Nanobody substitutions against an NleG effector

The target is a T3SS effector of the NleG family, from Escherichia.

Target sequence: ENMELLSNYQLEELLDKIEVCAFNVEHAQLQVPESLRTCPVTLCEPEDGVFMRNSMNSNVCMLYDKMALIYLVKARAAHPLSRESIAVSMIVGRDNCAFDSDRGNFVLKN

Starting nanobody, numbered sequentially rather than by an antibody scheme: EVQLVESGGGVVQPGRSLRLSCAASGFLLSDHLMHWVRQAPGKGLEWIGNILAGGVTFYNPSLKSLVTISRDDSTNTLYLQMNSLRAEDTAIYYCAKAPPVTGDELRKNPLDYWGKGTLVTVSS

The two are predicted to dock like this:
């Protein structure tokens, strides 16, 4: 029960973080290869997107469709690529992630 | 050796239903994100939907009411059920596997293994 209460609190925190971090992809005018503007879950460019880290210990982020990510979190599904539990620290704000041309990916700033 | 073999394609009349199969070997479908995609003649790839390791599914919104993706873990087989087929559903249908990503790996390809496809022709 304490575990269930923490999980529900973490769920609400996750959903709040997604809403705060979400951005309109077209308006952001990301200057990156098309594959990086494509959500790895939907294989489509999102209308509203959110950056999520590949794993708890990864500095690499990918662009996810906002609604797909919300659905995964509400379903308490594992991270679609790493299979870890989705944690709040994985959800990253637009301004905290940048394209690194040498690495060919979005990377956390700092 | 990872292999994906699609089957169940053929010529069908408009309005009918069809179930495609994707037999997987060399890995467990239940451990991976799996997709169905299609390519109509003269067109690019169109994503149909997927099934995650835990069984959650996502669908292309334009196809959501027409398709269902499922998985039989005992036979390691992925399915695509298509209903109310139309001429514009004529395409080569592929199943594809997403690679696992657990670290700072560079994203090389969102889909690392593909089947050879199965042709569906919807013709009156």
């Amino acid at each position: 029960e304490n575990m269930e209460l923490l999980s529900n609190y973490q769920l609400e925190e996750l959903l709040d973080k997604i809403e705060v971090c979400a951005f309109n992809v077209e308006h952001a005018q990301l200057q990156v290869p098309e594959s990086l503007r494509t959500c790895p879950v939907t294989l489509c460019e999102p209308e509203d997107g959110v950056f999520m880290r590949n794993s708890m210990n990864s500095n690499v982020c990918m662009l996810y469709d906002k609604m797909a990510l919300i659905y995964l979190v509400k379903a308490r599904a594992a991270h679609p690529l790493s299979r870890e539990s989705i944690a709040v620290s994985m959800i990253v704000g637009r301004d905290n992630c940048a394209f690194d041309s040498d690495r060919g990916n979005f990377v956390l700033k700092n | 050796e990872v292999q994906l073999v699609e089957s169940g394609g053929g010529v069908v009349q408009p309005g009918r239903s069809l179930r495609l199969s994707c037999a997987a070997s060399g890995f467990l479908l239940s451990d991976h994100l799996m997709h169905w995609v299609r390519q109509a003649p003269g067109k690019g790839l169109e994503w149909i939907g997927n099934i995650l390791a835990g069984g959650v599914t996502f669908y292309n919104p334009s196809l959501k009411s027409l398709v269902t993706i499922s998985r039989d873990d005992s036979t390691n087989t992925l399915y695509l059920q298509m209903n109310s087929l139309r001429a514009e559903d004529t395409a080569i249908y592929y199943c594809a596997k997403a690679p696992p990503v657990t670290g700072d790996e560079l994203r090389k390809n969102p889909l690392d293994y593909w089947g050879k496809g199965t042709l569906v022709t919807v013709s009156s």

Every structure and effect described here comes from computational prediction, not from measurement.

Q: What does the substitution H35F do in CDR1 of the starting nanobody, the first template?

A: Predicted affinity decreases. His35 rests against the target's Leu43, whereas the Phe35 design cannot be placed reliably on the target. Phenylalanine keeps a ring but is larger and cannot hydrogen-bond through its side chain, and either difference could matter. The template keeps His35.

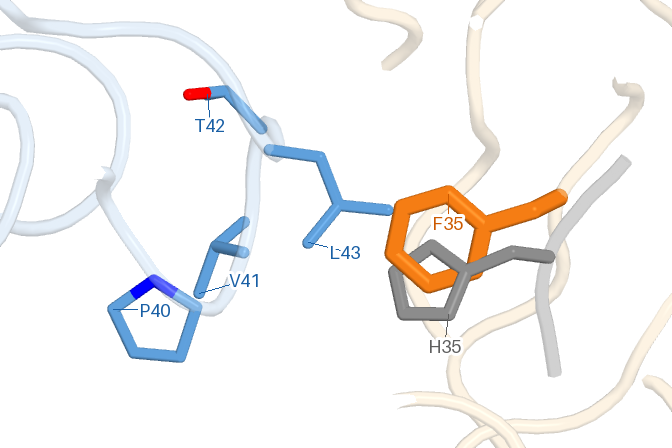
H35F beside target Pro40, Val41, Thr42 and Leu43, with the old side chain gray, the new one orange and target residues blue. In every panel, a dashed line is a polar contact in that particular model; the discussion ignores those that don't recur across predictions.

Q: How does a design with N50V and L52S in CDR2 compare?

A: The modelled interface deteriorates sharply, and no dependable binding position emerges. In the template, Asn50 hydrogen-bonds to the backbone of target Val41, and Leu52 lies against target Pro80. Valine cannot make that bond and serine offers little nonpolar surface, but this design does not separate the two losses.

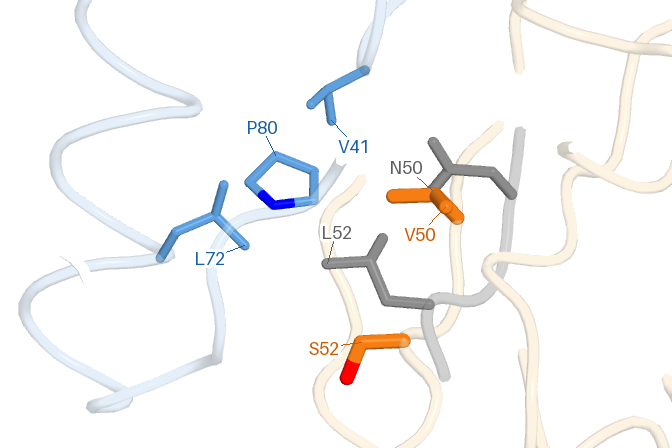
N50V and L52S with target Val41, Leu72 and Pro80.

Q: What follows from L33F in CDR1 together with F58I in CDR2?

A: The pair is predicted to impair binding severely. Leu33 only grazes the target, while Phe58 covers a hydrophobic patch of target Val41, Ala68, Tyr71 and Leu72. The new contacts are uncertain. Isoleucine may cover this patch poorly, or the added ring at binder position 33 may crowd the interface.

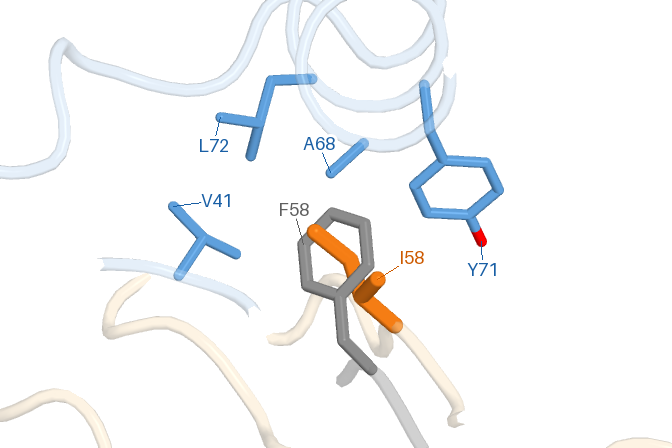
F58I with target Val41, Ala68, Tyr71 and Leu72.

Q: And F58P on its own?

A: Predicted affinity decreases greatly, leaving no trustworthy model of the complex. Proline has little of phenylalanine's reach across the hydrophobic patch, and it also constrains the backbone. Both designs lacking Phe58 fare badly, which suggests that the broad aromatic face matters.

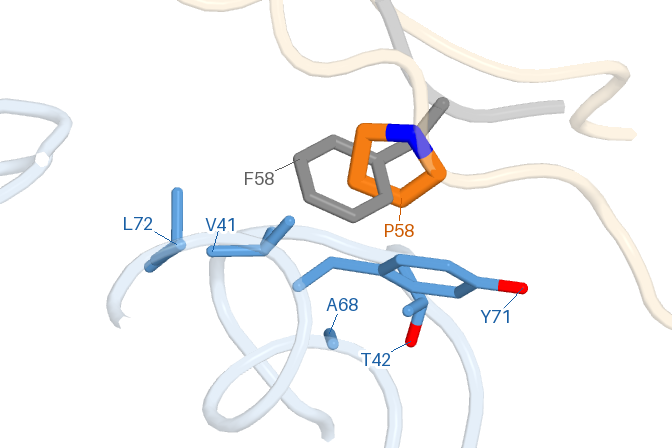
F58P with target Val41, Thr42, Ala68, Tyr71 and Leu72.

Q: What is the effect of D31W in CDR1?

A: It is predicted to impair binding. The backbone of Asp31 hydrogen-bonds to target Arg83, and where Trp31 would sit is unclear. Tryptophan could in principle keep a backbone bond, so the cost may lie in its bulk or in removing a negative charge near the arginine.

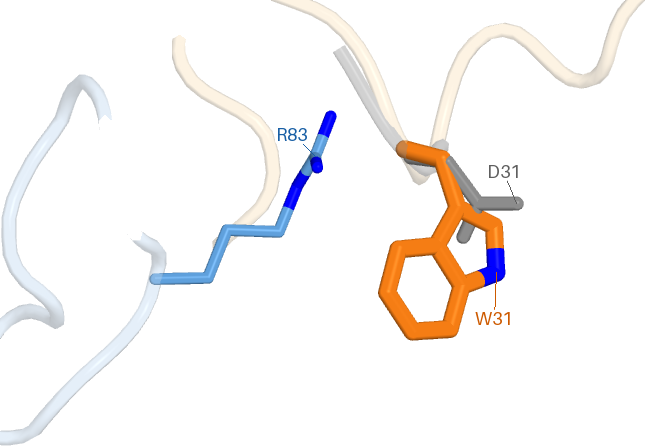
D31W beside target Arg83.

Q: What happens with V56F in CDR2 and P99W in CDR3?

A: The modelled interface deteriorates. The template's Val56 contacts target Tyr71, and its Pro99 just reaches target Leu81. Two large rings might overfill these sites, and losing proline might loosen CDR3, but the new complex is too uncertain to tell.

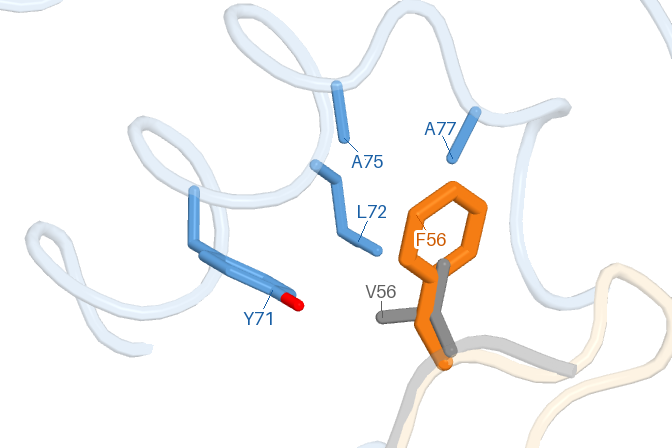
V56F with target Tyr71, Leu72, Ala75 and Ala77.

Q: How does T102I in CDR3 fare?

A: Predicted affinity decreases. Thr102 has only marginal contact with target Ser55 and Ser82, and the Ile102 design has no well-defined placement. A hydroxyl may suit these polar neighbors better, though such faint contacts do not explain the result.

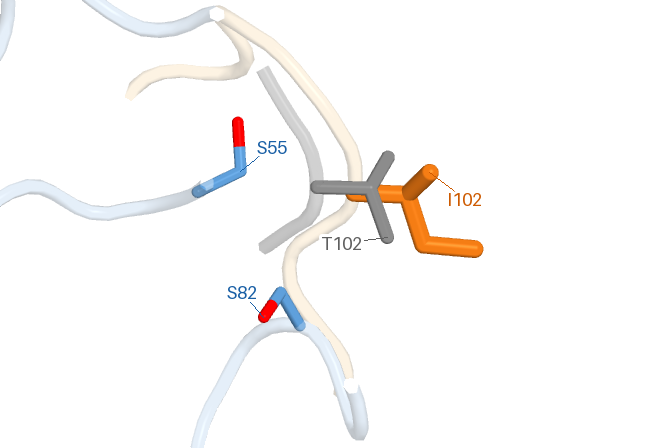
T102I with target Ser55 and Ser82.

Q: What does R107F do in CDR3?

A: Predicted affinity increases greatly, and this design becomes the template. Arg107 hydrogen-bonds to the backbone of target Ser35 and Thr38 and leans on target Met62. Phe107 gives up those bonds, contacts both Met62 and Leu81 of the target, and makes a backbone hydrogen bond to target Asn105. Nearby, binder Asp104 loses contact with target Val60. The methionine and leucine surface probably suits an uncharged side chain better than a charged one, which is costly to bury.

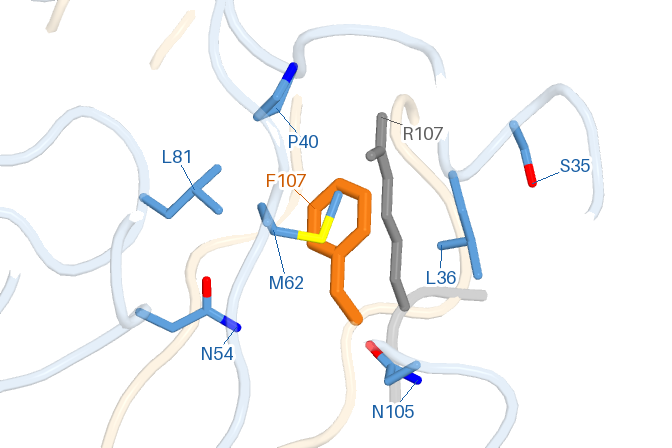
R107F with target Ser35, Met62, Leu81 and Asn105 among its neighbors.

Q: What comes of combining H35Q in CDR1 with V101D in CDR3?

A: The modelled interface deteriorates badly, and the nanobody's position becomes unreliable. His35 normally meets target Leu43. Val101 sits against target Asn54 and Leu81, sharing a backbone-to-backbone hydrogen bond with the latter. A carboxylate beside that leucine is plausibly unfavorable, although the loss of histidine may also contribute.

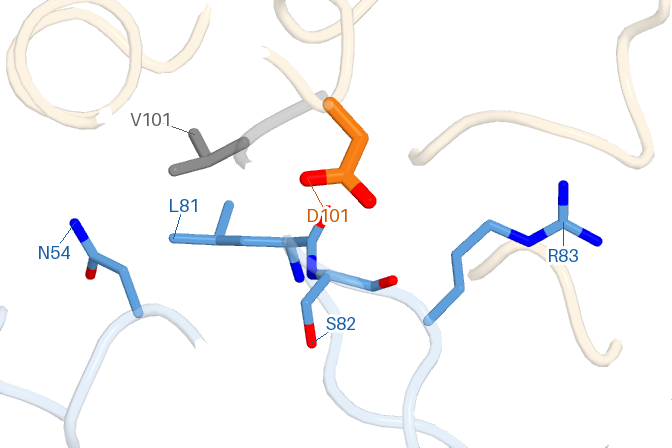
V101D with target Asn54, Leu81, Ser82 and Arg83.

Q: How does P100R in CDR3 affect the design?

A: It is predicted to improve binding and joins the template. Pro100 merely brushes target Leu81 and Arg83, whereas Arg100 lies against Arg83. This brings two positive charges together, but arginines can stack their flat ends, and the added contact may outweigh the repulsion. Removing proline may also let the loop adjust.

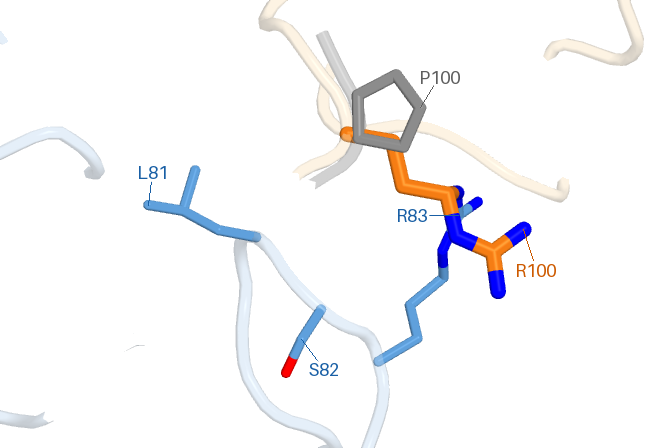
P100R with target Leu81, Ser82 and Arg83.

Q: What about D104V with L106Q, both in CDR3?

A: Predicted affinity decreases. Asp104 forms a salt bridge with target Arg103 and hydrogen-bonds to target Ser58 and the Asn59 backbone, while Val104 hardly engages this area. Gln106 keeps leucine's contact with target Arg103 and adds a bond to its backbone, but loses target Asn105. The missing aspartate interactions are a plausible cause, though neither substitution is isolated.

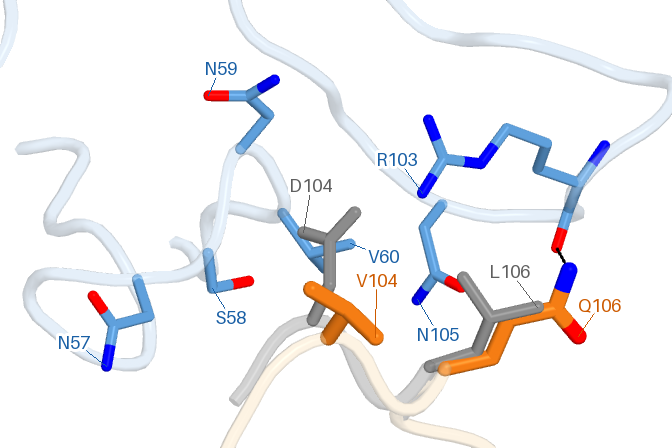
D104V and L106Q with target Asn57, Ser58, Asn59, Val60, Arg103 and Asn105.

Q: What does D31W do on this template when paired with H32K in CDR1?

A: Together they are predicted to impair binding. Trp31 keeps the backbone bond to target Arg83 and adds side-chain contact with it, while Lys32 loses the light touch that His32 has there. Removing an acid and adding a base may leave too much positive charge around that arginine.

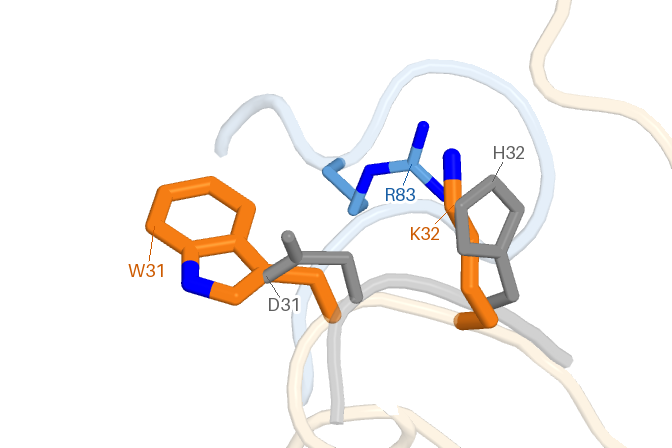
D31W and H32K beside target Arg83.

Q: What does N50V do alone?

A: Predicted affinity is essentially unchanged, so the template keeps Asn50. Val50 trades the hydrogen bond to target Val41 for nonpolar contact with it, and binder Leu33 settles against target Val41 and Pro80. The bond thus appears replaceable. This points toward L52S as the costly half of the earlier pair, although the template has since changed.

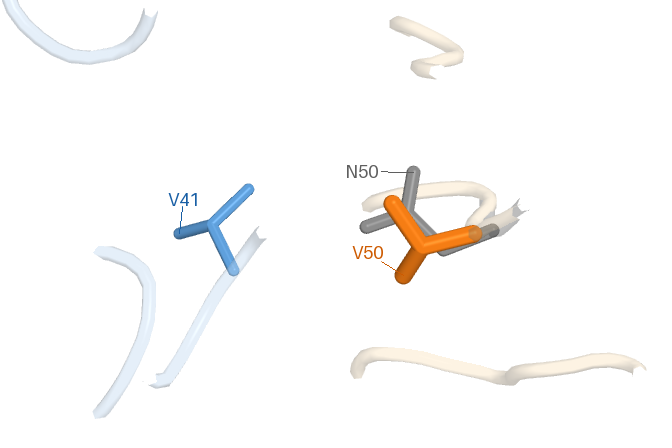
N50V beside target Val41.

Q: How does a design with V101S and D104L in CDR3 fare?

A: There is a large decrease in predicted affinity, and no credible bound arrangement. Serine has less nonpolar surface than Val101 to offer target Leu81, and leucine cannot reproduce the polar bonds from Asp104 to target Ser58, Asn59 and Arg103. Either mismatch, or both, could be responsible.

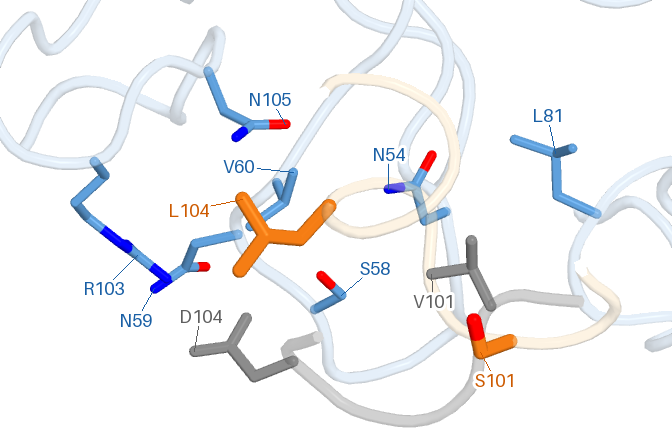
V101S and D104L laid onto the template's pose, with target residues including Asn54, Ser58, Asn59, Leu81 and Arg103.

Q: What follows from L33V in CDR1 and L111I in CDR3?

A: The modelled interface deteriorates. Val33 makes firmer contact with target Pro80 than Leu33 does, but Ile111 largely loses the contact that Leu111 has with target Leu43. Binder Val101 also parts from target Asn54. Both substitutions remain hydrophobic, so shape is the likely issue.

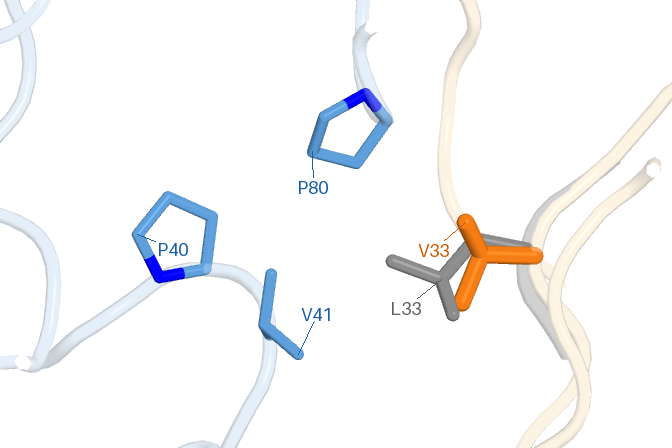
L33V with target Pro40, Val41 and Pro80.

Q: What is the effect of H35M in CDR1?

A: It is predicted to impair binding strongly. Met35 still reaches target Leu43, but binder Leu111 no longer does. New contacts from binder His32 to target Arg83 and from binder Gly103 to target Ser55 do not compensate. Since phenylalanine also fares poorly here, histidine's compact polar ring may help organize this region.

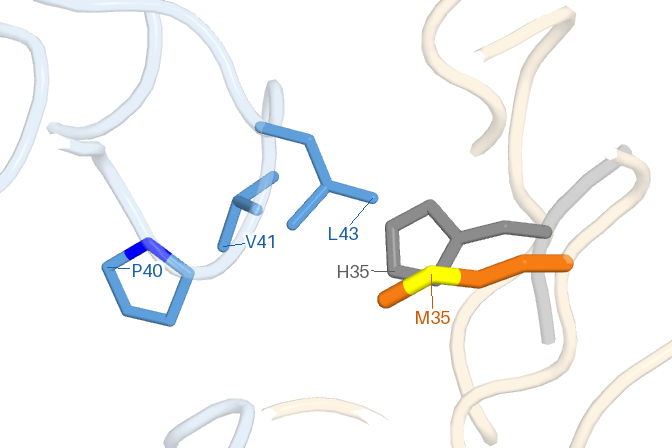
H35M with target Pro40, Val41 and Leu43.

Q: What happens with F107V and L111V together in CDR3?

A: The modelled interface improves, and both substitutions enter the template. Val107 keeps the contact with target Met62 and the backbone bond to target Asn105 but lets go of target Leu81. Val111, like leucine, meets target Leu43.

Elsewhere, binder Asp31 gains a salt bridge to target Arg83, and binder His35 gains contact with target Val41 and a hydrogen bond to the target's Pro40 backbone. In exchange, binder Phe58 loses target Leu72, and binder Asp104 loses its bonds to target Ser58 and Asn59. The smaller side chains may let the nanobody reseat, though neither can be credited alone.

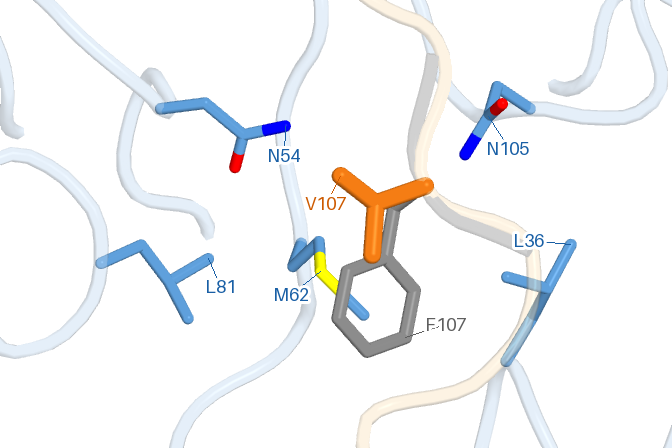
F107V with target Leu36, Asn54, Met62, Leu81 and Asn105.

Q: How does L106Y in CDR3 compare?

A: Predicted affinity stays about the same, and Leu106 is retained. Tyr106 keeps leucine's contacts with target Arg103 and Asn105, hydrogen-bonds to that arginine and reaches target Val60. Binder Gly103, however, loses its backbone bond to target Ser55, which may offset the gains.

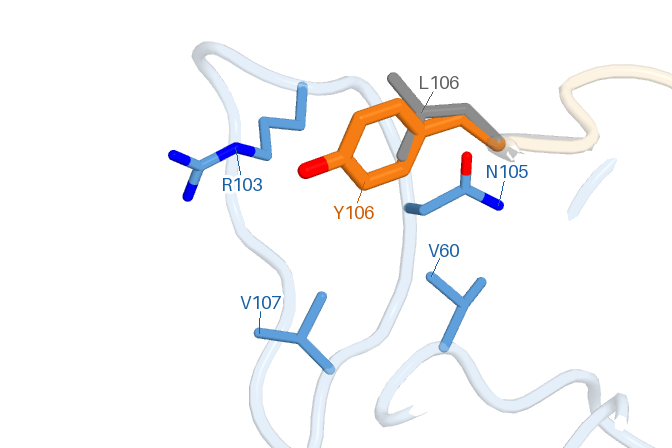
L106Y with target Val60, Arg103, Asn105 and Val107.

Q: What does V107T do in CDR3?

A: The modelled interface is about as good as before, and the template keeps Val107. Thr107 preserves the backbone bond to target Asn105 and exchanges contact with target Met62 for a hydrogen bond to target Asn54. Binder Pro110 takes up Met62 and binder Val101 gains target Ser82, while binder Val56 and Gly103 lose target Ala77 and Ser55, respectively. The site seems to accept a small polar side chain that is uncharged.

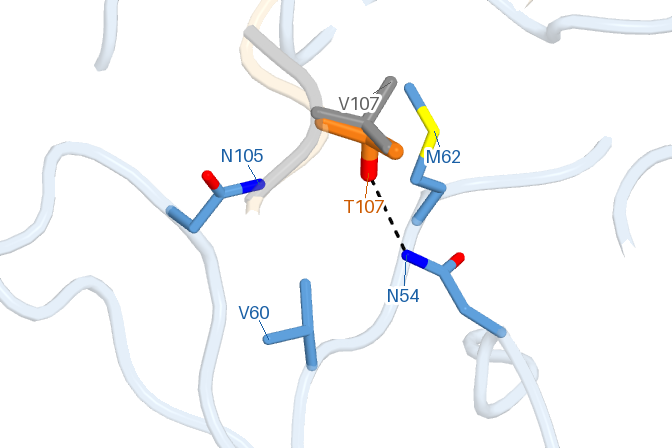
V107T with target Asn54, Val60, Met62 and Asn105.

The best design overall differs from the start by P100R, R107V and L111V. Its predicted affinity is far higher, and its interface is modelled with confidence.

Final sequence: EVQLVESGGGVVQPGRSLRLSCAASGFLLSDHLMHWVRQAPGKGLEWIGNILAGGVTFYNPSLKSLVTISRDDSTNTLYLQMNSLRAEDTAIYYCAKAPRVTGDELVKNPVDYWGKGTLVTVSS

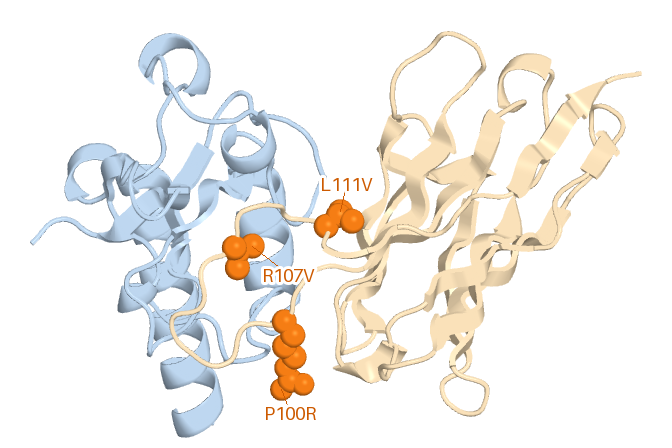
The whole final complex, with the target pale blue, the binder pale orange and the side chains that differ from the start as orange spheres.

The predictions favor a binder that fits closely over the target's loop from Pro40 to Leu43, using His35, Trp47, Pro110 and Val111, and that lays an aromatic Phe58 across target Val41, Ala68 and Tyr71. Binder position 50 accepts asparagine or valine, while position 52 probably needs a hydrophobic side chain.

In CDR3, the clearest predicted preference is for an uncharged residue at position 107, near target Met62, where phenylalanine, valine and threonine all serve. The favored designs also keep nonpolar Val101 against target Leu81, polar Thr102 and Asp104 near the target's serines, and leucine or tyrosine at position 106. Target Arg83 is best served by an acidic Asp31, with Arg100 lying alongside it.

The predictions argue against replacing binder His35 or Phe58, and against tryptophan at position 31, isoleucine at 102 or arginine at 107. Less directly, the paired substitutions warn against polar residues at 101 and hydrophobic ones at 104. An added contact does not by itself raise predicted affinity, since others can be lost as the interface shifts.